Notebook on a 75-residue minibinder for a DUF7344 domain-containing protein

The target was the DUF7344 domain-containing protein from the archaeon Natrarchaeobaculum sulfurireducens, and the site on it posed a mixed chemical problem. Much of the surface is basic: Arg41, Arg42 and Arg43 lie close together on one helix, while Arg84, Arg86 and Arg93 line another stretch and Arg109 sits in a loop. Among these charges are greasy patches, chiefly Leu81 and Val89, along with His88 and His95. A binder here has to answer positive charge and cover hydrophobic surface at the same time.

The target sequence, numbered from its first residue: MTLYVNRSSAGKDRSVGRGVTPATDDPFSRKQLENVLKNSRRRAVLRRLLTEPDGEQIAVRTLVADVADAEHDATAVTTLLERRQRVHVSLSRTHLPLLESRGFISYDRERGLVSPGRELLAVEDLLEKS

The starting binder, numbered the same way, was the first parent sequence: MEFKKDRIEFDGEPMIYASAKLDEDGLYLVASLYKNEINFFVENEDDDDEDISDETIKKAEKLMEAVKEAVKDLQ

Predicted starting complex, target first:
């Protein structure tokens, strides 16, 4: 039983534009977009949904597998099972609720299903470039 | 320690998790229970590019050990 620490720090230095004075009534405030895009797992979820046919639901277990598989941290000890567990917990607890609160997805927790939200297409260009 | 208890389905089996804040930078220690085995990891709720200080890692390890001690008799 060991402590896992995520070390996917890429050293991204895009925070130069700190002087944002967002109109908090704007559902697409620059602050919200920056917050969404800072986390690699949130980006992976959004990319995965953008590749689905229009309006298709994705099971959370499918998102977990895709996100965990894309992470290139395959140590023999903390292994595939442990990574899938970490990803599932982080998506269910942190990232999916956050994405839903921002309108990027609709998250049916009881059925473990995720659907595109009305704001998903707003970040498509940002995900392709960043 | 903030203890959110939630039950989810992982690979056809139930999993329970809880978390506790480690600092003001958005870092949490997560404990997940699956098939009577507890796993621990640190999560950054926002910016996973941010380095995790040695102080935070030591805090997480100390808390993990306390949880391990507290739960070793519960199964």

In its modelled complex, strands 1 to 3 of the binder laid Ile8, Phe10, Met15, Tyr17, Tyr28 and Tyr34 against the target's helices, and Asp6 formed a salt bridge with the target's Arg109. Strand 4 ran beside the target's N-terminal segment, and an acidic loop after it reached toward Asn39, Ser40 and Arg42. Structures and outcomes alike were computed, not measured: the effect of each mutation was inferred from how a structure prediction model scored the interface.

The first round paired Asp6→Gln on strand 1 with Tyr28→Glu on strand 3. The double mutant was far inferior by the score, and the parent sequence stayed. Asp6 had bridged the target's Arg109, and Tyr28 had packed against its Arg93. The model no longer settled on a dependable placement, so there were no new contacts to interpret. Losing the negative charge opposite Arg109 may have contributed, but the two mutations could not be separated.

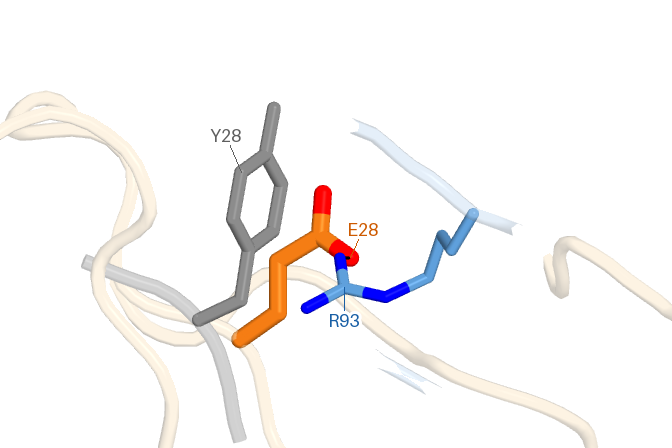
Close-up of Tyr28→Glu near the target's Arg93, with the old side chain in gray, the new one in orange and the target residue in blue. These views use one predicted model apiece and draw its polar contacts as dashes; the discussion ignores those that don't recur across predictions.

Next came Met15→Gln on strand 2 and Val42→Tyr on strand 4. This pair was predicted to bind far more weakly, so the parent sequence was kept. Met15 had packed on the target's Gln85 and Val89; Gln15 still covered Val89 and added hydrogen bonds to His88 and to the backbone of Gln85. Val42 had packed on Leu3 and Val5 and paired with the backbone of Tyr4, all of which Tyr42 lost. The new polar contacts evidently did not make up for the whole change, perhaps because so much of the strand 4 contact went with it.

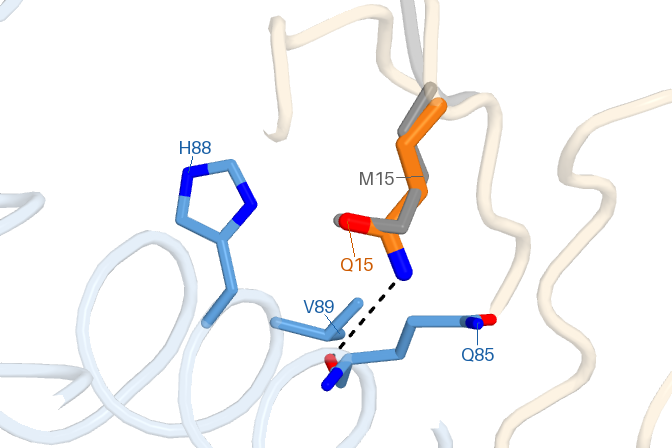
Close-up of Met15→Gln beside the target's Gln85, His88 and Val89.

Met15 was changed again in the third round, this time to Leu, together with Val30→Pro on strand 3. The modelled interface deteriorated severely, and the parent sequence did not change. Both original residues had packed on the target's Val89, but the mutant gave no trustworthy pose to compare. Proline fits poorly inside a β-strand, which is a plausible cause, though Met15→Leu was never tested apart from it.

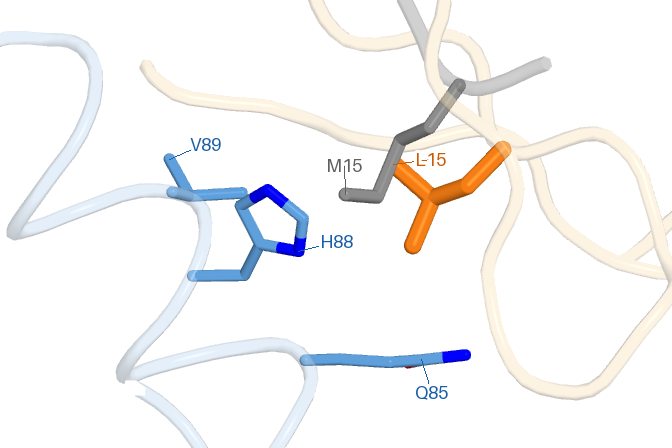
Close-up of Met15→Leu beside the target's Gln85, His88 and Val89.

The fourth round joined Ser32→Val on strand 3 to Phe40→Leu on strand 4. By the score the result was far inferior, and the parent sequence carried on. Ser32 had made no lasting contact, and Val32 only grazed the target's Val89. Phe40 had packed on Met1 and Leu3 and paired with the backbone of Tyr4; Leu40 held none of this. A new salt bridge from the binder's Glu43 to Arg86 did not rescue the score. The smaller, non-aromatic side chain at 40 probably covered too little of the N-terminal segment.

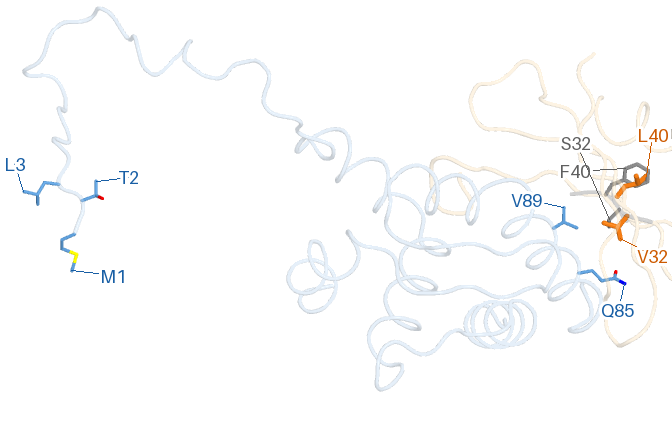
Close-up of Phe40→Leu and Ser32→Val, with the target's Met1, Thr2, Leu3, Gln85 and Val89.

Asn39→Gln and Asn44→Lys, both on strand 4, were tried together in the fifth round. The score hardly moved, and the parent sequence was retained. Asn39 had only brushed Glu82 and Gln85 of the target, whereas the longer Gln39 formed hydrogen bonds with Gln85, Arg86 and the backbone of Glu82. Residue 44 touched Asn39 and His95 lightly in either form. The binder's Glu37 also came near the target's Glu82, and that like-charge approach may have offset some of the gain.

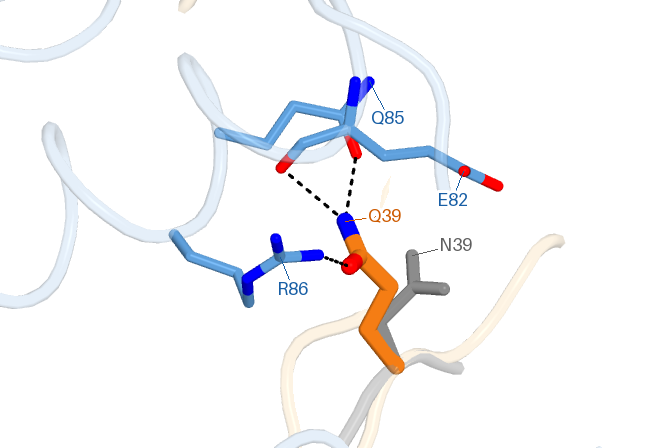
Close-up of Asn39→Gln with the target's Glu82, Gln85 and Arg86.

In the sixth round, Ser32→Ile on strand 3 was combined with Phe41→Tyr on strand 4. The modelled interface improved, and this double mutant became the parent sequence. Where Ser32 had made no steady contact, Ile32 packed on the target's Gln85, Arg86 and Val89. Tyr41 kept the packing on Arg86 but gave up Tyr4 and Val89, and Met15 lost its hold on Val89. The larger hydrophobic surface at 32 is the likelier source of the gain, although the pair was not split.

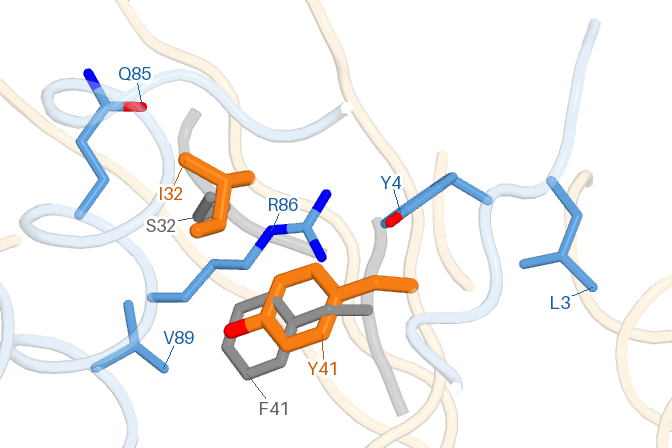
Close-up of Phe41→Tyr and Ser32→Ile, with the target's Leu3, Tyr4, Gln85, Arg86 and Val89.

From that parent sequence, Glu9→Phe on strand 1 was paired with Glu45→Ser in the acidic loop. The outcome was essentially level, and neither mutation was carried forward. Residue 9 grazed His88 before and after. Glu45 had made a salt bridge with Arg93, packed on Thr94 and hydrogen-bonded to Arg42 through its own backbone; Ser45 kept only the last of these. The loss of a charge pair without a clear penalty suggests that this salt bridge counted for little, unless Phe9 compensated in a way the contacts do not show.

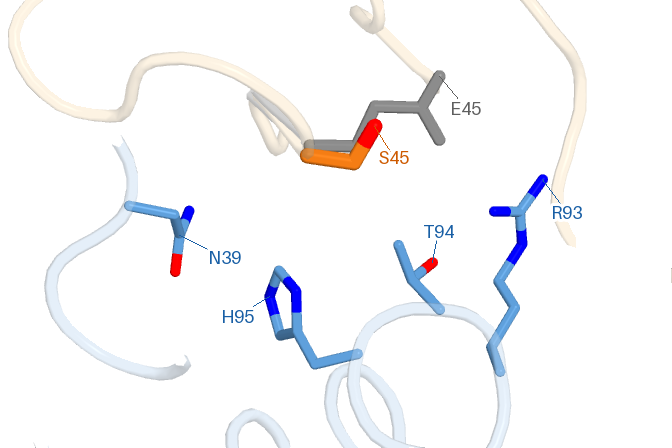
Close-up of Glu45→Ser with the target's Asn39, Arg93, Thr94 and His95.

The eighth round put Phe10→Ile on strand 1 alongside Met64→Phe on the binder's helix. The variant was predicted to bind far more weakly, and the parent sequence stood. Phe10 had spread over the target's Leu81, Arg84, Gln85 and His88, but Ile10 reached only Gln85. Phe64 kept Leu3 and added Met1. Glu45 and Asp48 also lost contacts in the loop. The smaller side chain at 10 probably left hydrophobic surface uncovered.

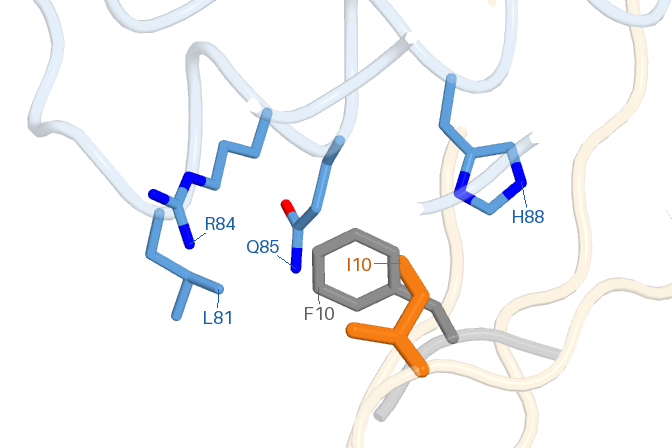
Close-up of Phe10→Ile with the target's Leu81, Arg84, Gln85 and His88.

Met64→Phe returned in the ninth round, now with Phe40→Glu on strand 4. The pair was inferior by the score, so the parent sequence remained. Phe40 had packed on Met1 and Leu3 and paired with the backbone of Tyr4, and Met64 had packed on Leu3; neither replacement held a steady contact. A charged Glu is a poor substitute for Phe against greasy residues, which may explain part of the loss.

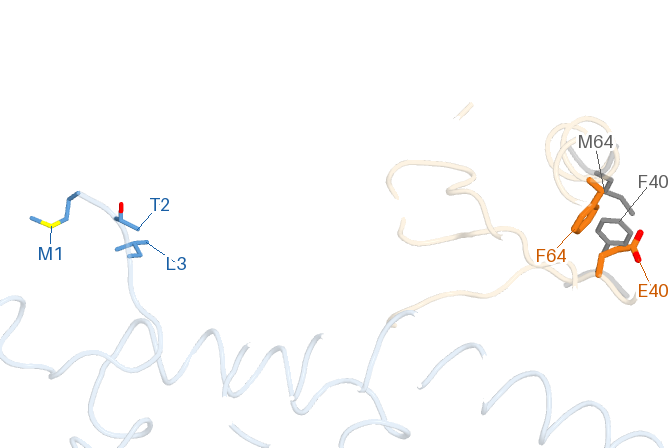
Close-up of Phe40→Glu and Met64→Phe with the target's Met1, Thr2 and Leu3.

The tenth round made Ile8→Leu on strand 1 and Glu50→Ser in the loop. The new design was predicted to bind more tightly and took over as the parent sequence. Ile8 had packed on His88, while Leu8 packed on Val89 and Ser92 instead. Residue 50 had no lasting contact in either form. Asp48 gained a hydrogen bond to Asn39, and Phe10 let go of His88. Leu8 seems the likelier contributor, since its altered shape met the hydrophobic Val89, but it was not tested alone.

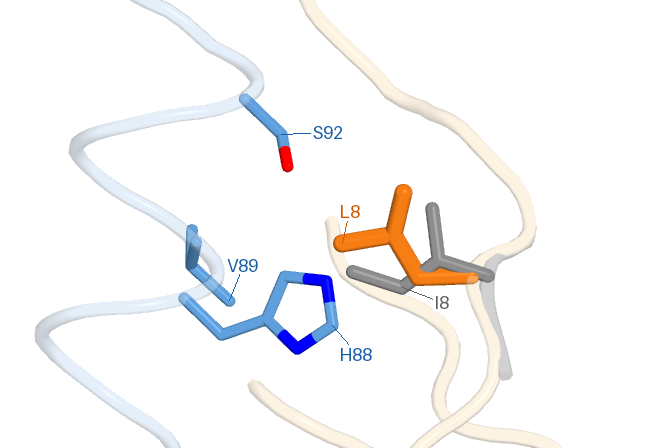
Close-up of Ile8→Leu with the target's His88, Val89 and Ser92.

Phe40→Gln and Asp46→Glu followed, one on strand 4 and the other in the acidic loop. The modelled interface was practically unchanged, and the parent sequence was kept. In this parent, Phe40 no longer made a steady contact, and neither did Gln40. Residue 46 lightly touched Lys38, Asn39 and Arg42 as either acid. With charge preserved at 46 and little to lose at 40, a flat result was unsurprising.

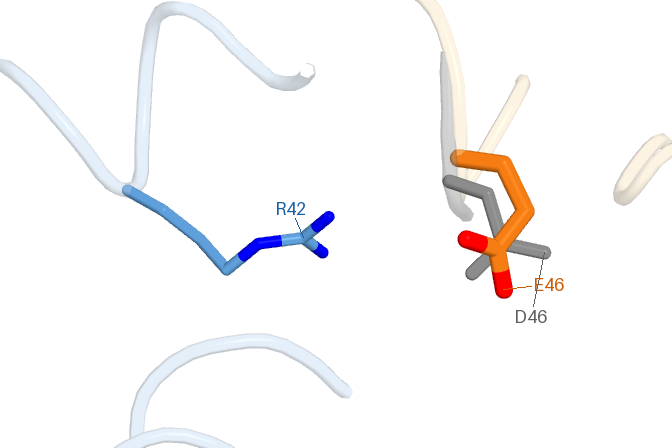
Close-up of Asp46→Glu with the target's Arg42.

The twelfth round set Asp6→Met on strand 1 beside Val30→Phe on strand 3. The result was far inferior by the score, and the parent sequence held. Met6 merely brushed Arg109, where Asp6 had formed a salt bridge. Phe30 packed on Val89 and Arg93, more than Val30 had managed, and Glu45 gained hydrogen bonds to Ser90 and His95. Those additions did not prevent the fall; an uncharged side chain facing Arg109 is one probable reason.

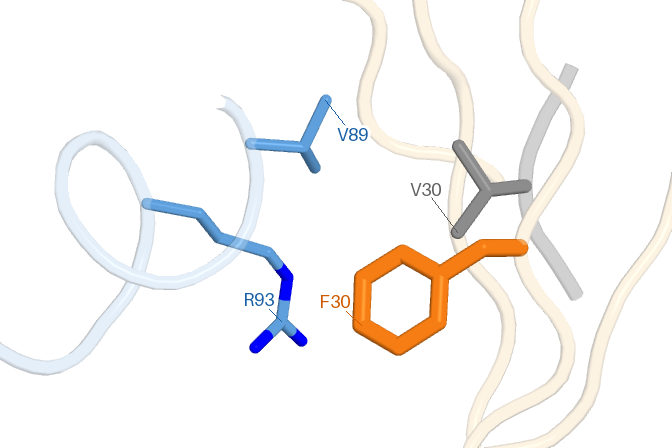
Close-up of Val30→Phe with the target's Val89 and Arg93.

Lys4→Trp on strand 1 was then joined to Tyr28→Glu on strand 3. The modelled interface deteriorated, and the parent sequence was unchanged. Trp4 still packed on Arg93 and removed the like charge that Lys4 had held near it. Glu28 replaced the packing of Tyr28 with a salt bridge to the same arginine, while Ser19 lost its packing there. On paper the charges were better matched, so the contacts do not readily explain the decline.

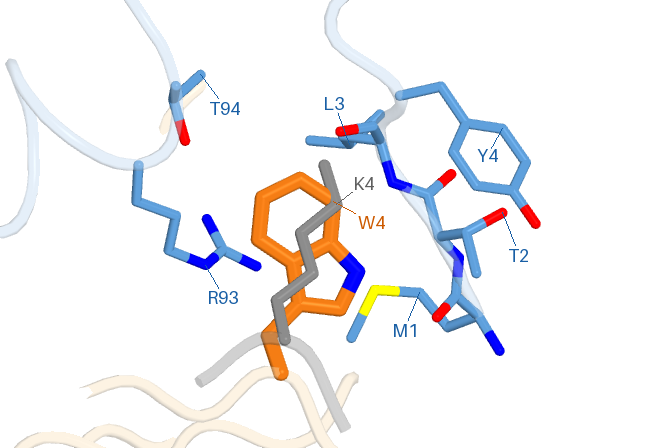
Close-up of Lys4→Trp with the target's Met1, Thr2, Leu3, Tyr4, Arg93 and Thr94.

The next round tried Asp6→Asn on strand 1 and Tyr41→Asn on strand 4. It was predicted to bind more weakly, and the parent sequence stayed in place. Asn6 made no steady contact, so the salt bridge to Arg109 was gone. Asn41 packed on both Tyr4 and Arg86, where Tyr41 had packed on Arg86 alone, but Ile32 lost Gln85. The missing charge at 6 is a reasonable suspect, since residue 41 did not lose contacts.

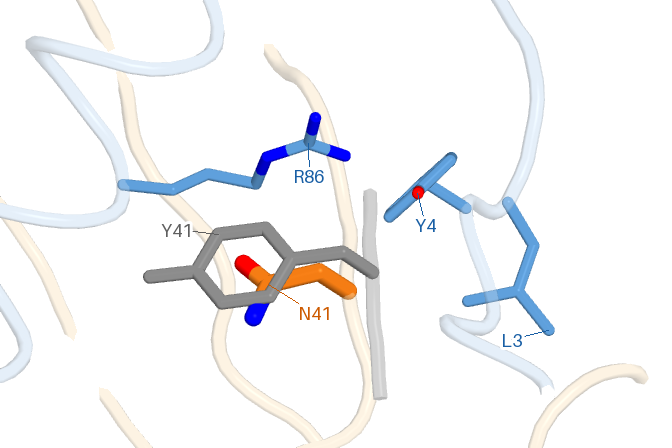
Close-up of Tyr41→Asn, the old binder laid onto the new pose, with the target's Leu3, Tyr4 and Arg86.

Two basic residues came next on strand 4, Phe40→Lys and Asn44→Arg. The pair was inferior by the score, and the parent sequence went on unaltered. Lys40 lightly touched Met1, Tyr4 and Arg86, and Arg44 grazed the target's Asn6 instead of its Asn39. Val42 regained contacts with the N-terminal segment, but Glu45 lost its backbone hydrogen bond to Arg42. Placing a positive charge near Arg86 may have been unfavorable.

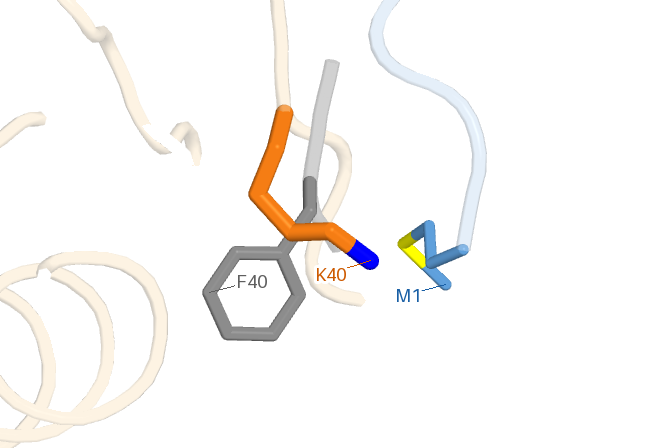
Close-up of Phe40→Lys with the target's Met1.

Phe10→Thr on strand 1 and Tyr17→Gln on strand 2 made up the following round. The modelled interface deteriorated sharply, and the parent sequence remained. Thr10 kept Leu81 and Gln85 but dropped Arg84; Gln17 kept Val89 but dropped Arg93. Glu43 gained a salt bridge with Arg86, to no visible benefit. Two aromatic rings had been exchanged for smaller or more polar groups, which probably weakened the coverage of this mixed surface.

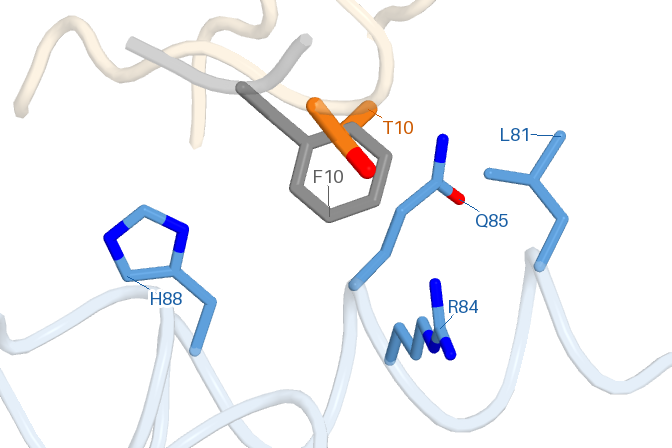
Close-up of Phe10→Thr with the target's Leu81, Arg84, Gln85 and His88.

Glu43→Trp at strand 4 and Asp48→Leu in the acidic loop were introduced together. The variant was predicted to bind more weakly, leaving the parent sequence as it was. Glu43 had formed a salt bridge with Arg41; Trp43 packed on Arg86 and Val89 instead. Asp48 had bridged Arg43 and hydrogen-bonded to Asn39 and Ser40, whereas Leu48 had no steady contact. Removing two negative charges from an arginine-rich surface is the simplest explanation.

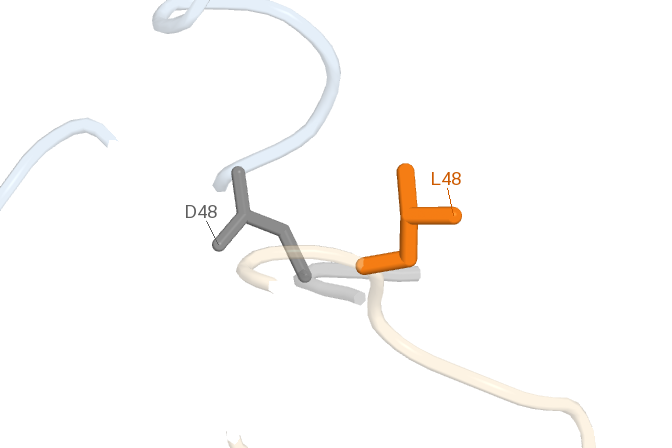
Close-up of Asp48→Leu, the old binder laid onto the new pose, with no target residue near enough to be drawn.

The best design overall was therefore the parent sequence set in the tenth round, carrying Ile8→Leu, Ser32→Ile, Phe41→Tyr and Glu50→Ser. It was predicted to be far superior to the start, with a confident modelled interface.

The final binder sequence: MEFKKDRLEFDGEPMIYASAKLDEDGLYLVAILYKNEINFYVENEDDDDSDISDETIKKAEKLMEAVKEAVKDLQ

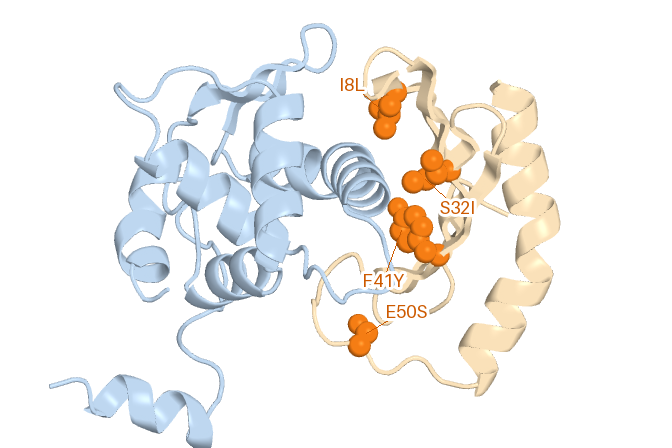
The whole final complex, with the target in pale blue, the binder in pale orange and the side chains that differ from the start as orange spheres.

Taken together, the predictions favor a binder that sets hydrophobic and aromatic side chains among well-placed acids. Position 10 appears to want a broad aromatic, as both Ile and Thr fared much worse in their pairs. Leu at 8 and Ile at 32 suit the area around Val89, while the shorter Val at 32 found little to hold. Tyr17 and Tyr28 pack on Arg93 and are best left aromatic; Glu at 28 did poorly twice, even when it formed a salt bridge. Met15 also seems worth keeping, though its replacements always came with a disruptive partner. Asp6 should stay acidic opposite Arg109, since Gln, Met and Asn all accompanied losses, and Glu43 and Asp48 answer Arg41 and Arg43. Positions 39, 44 and 46 tolerated conservative polar or charged changes, and the side chain of Glu45 looked dispensable. The things to avoid are proline within the strands, added positive charge near Arg86, and giving up acids that already pair with arginines. Because every round changed two residues, these remain leanings of the model, not proven rules for single positions.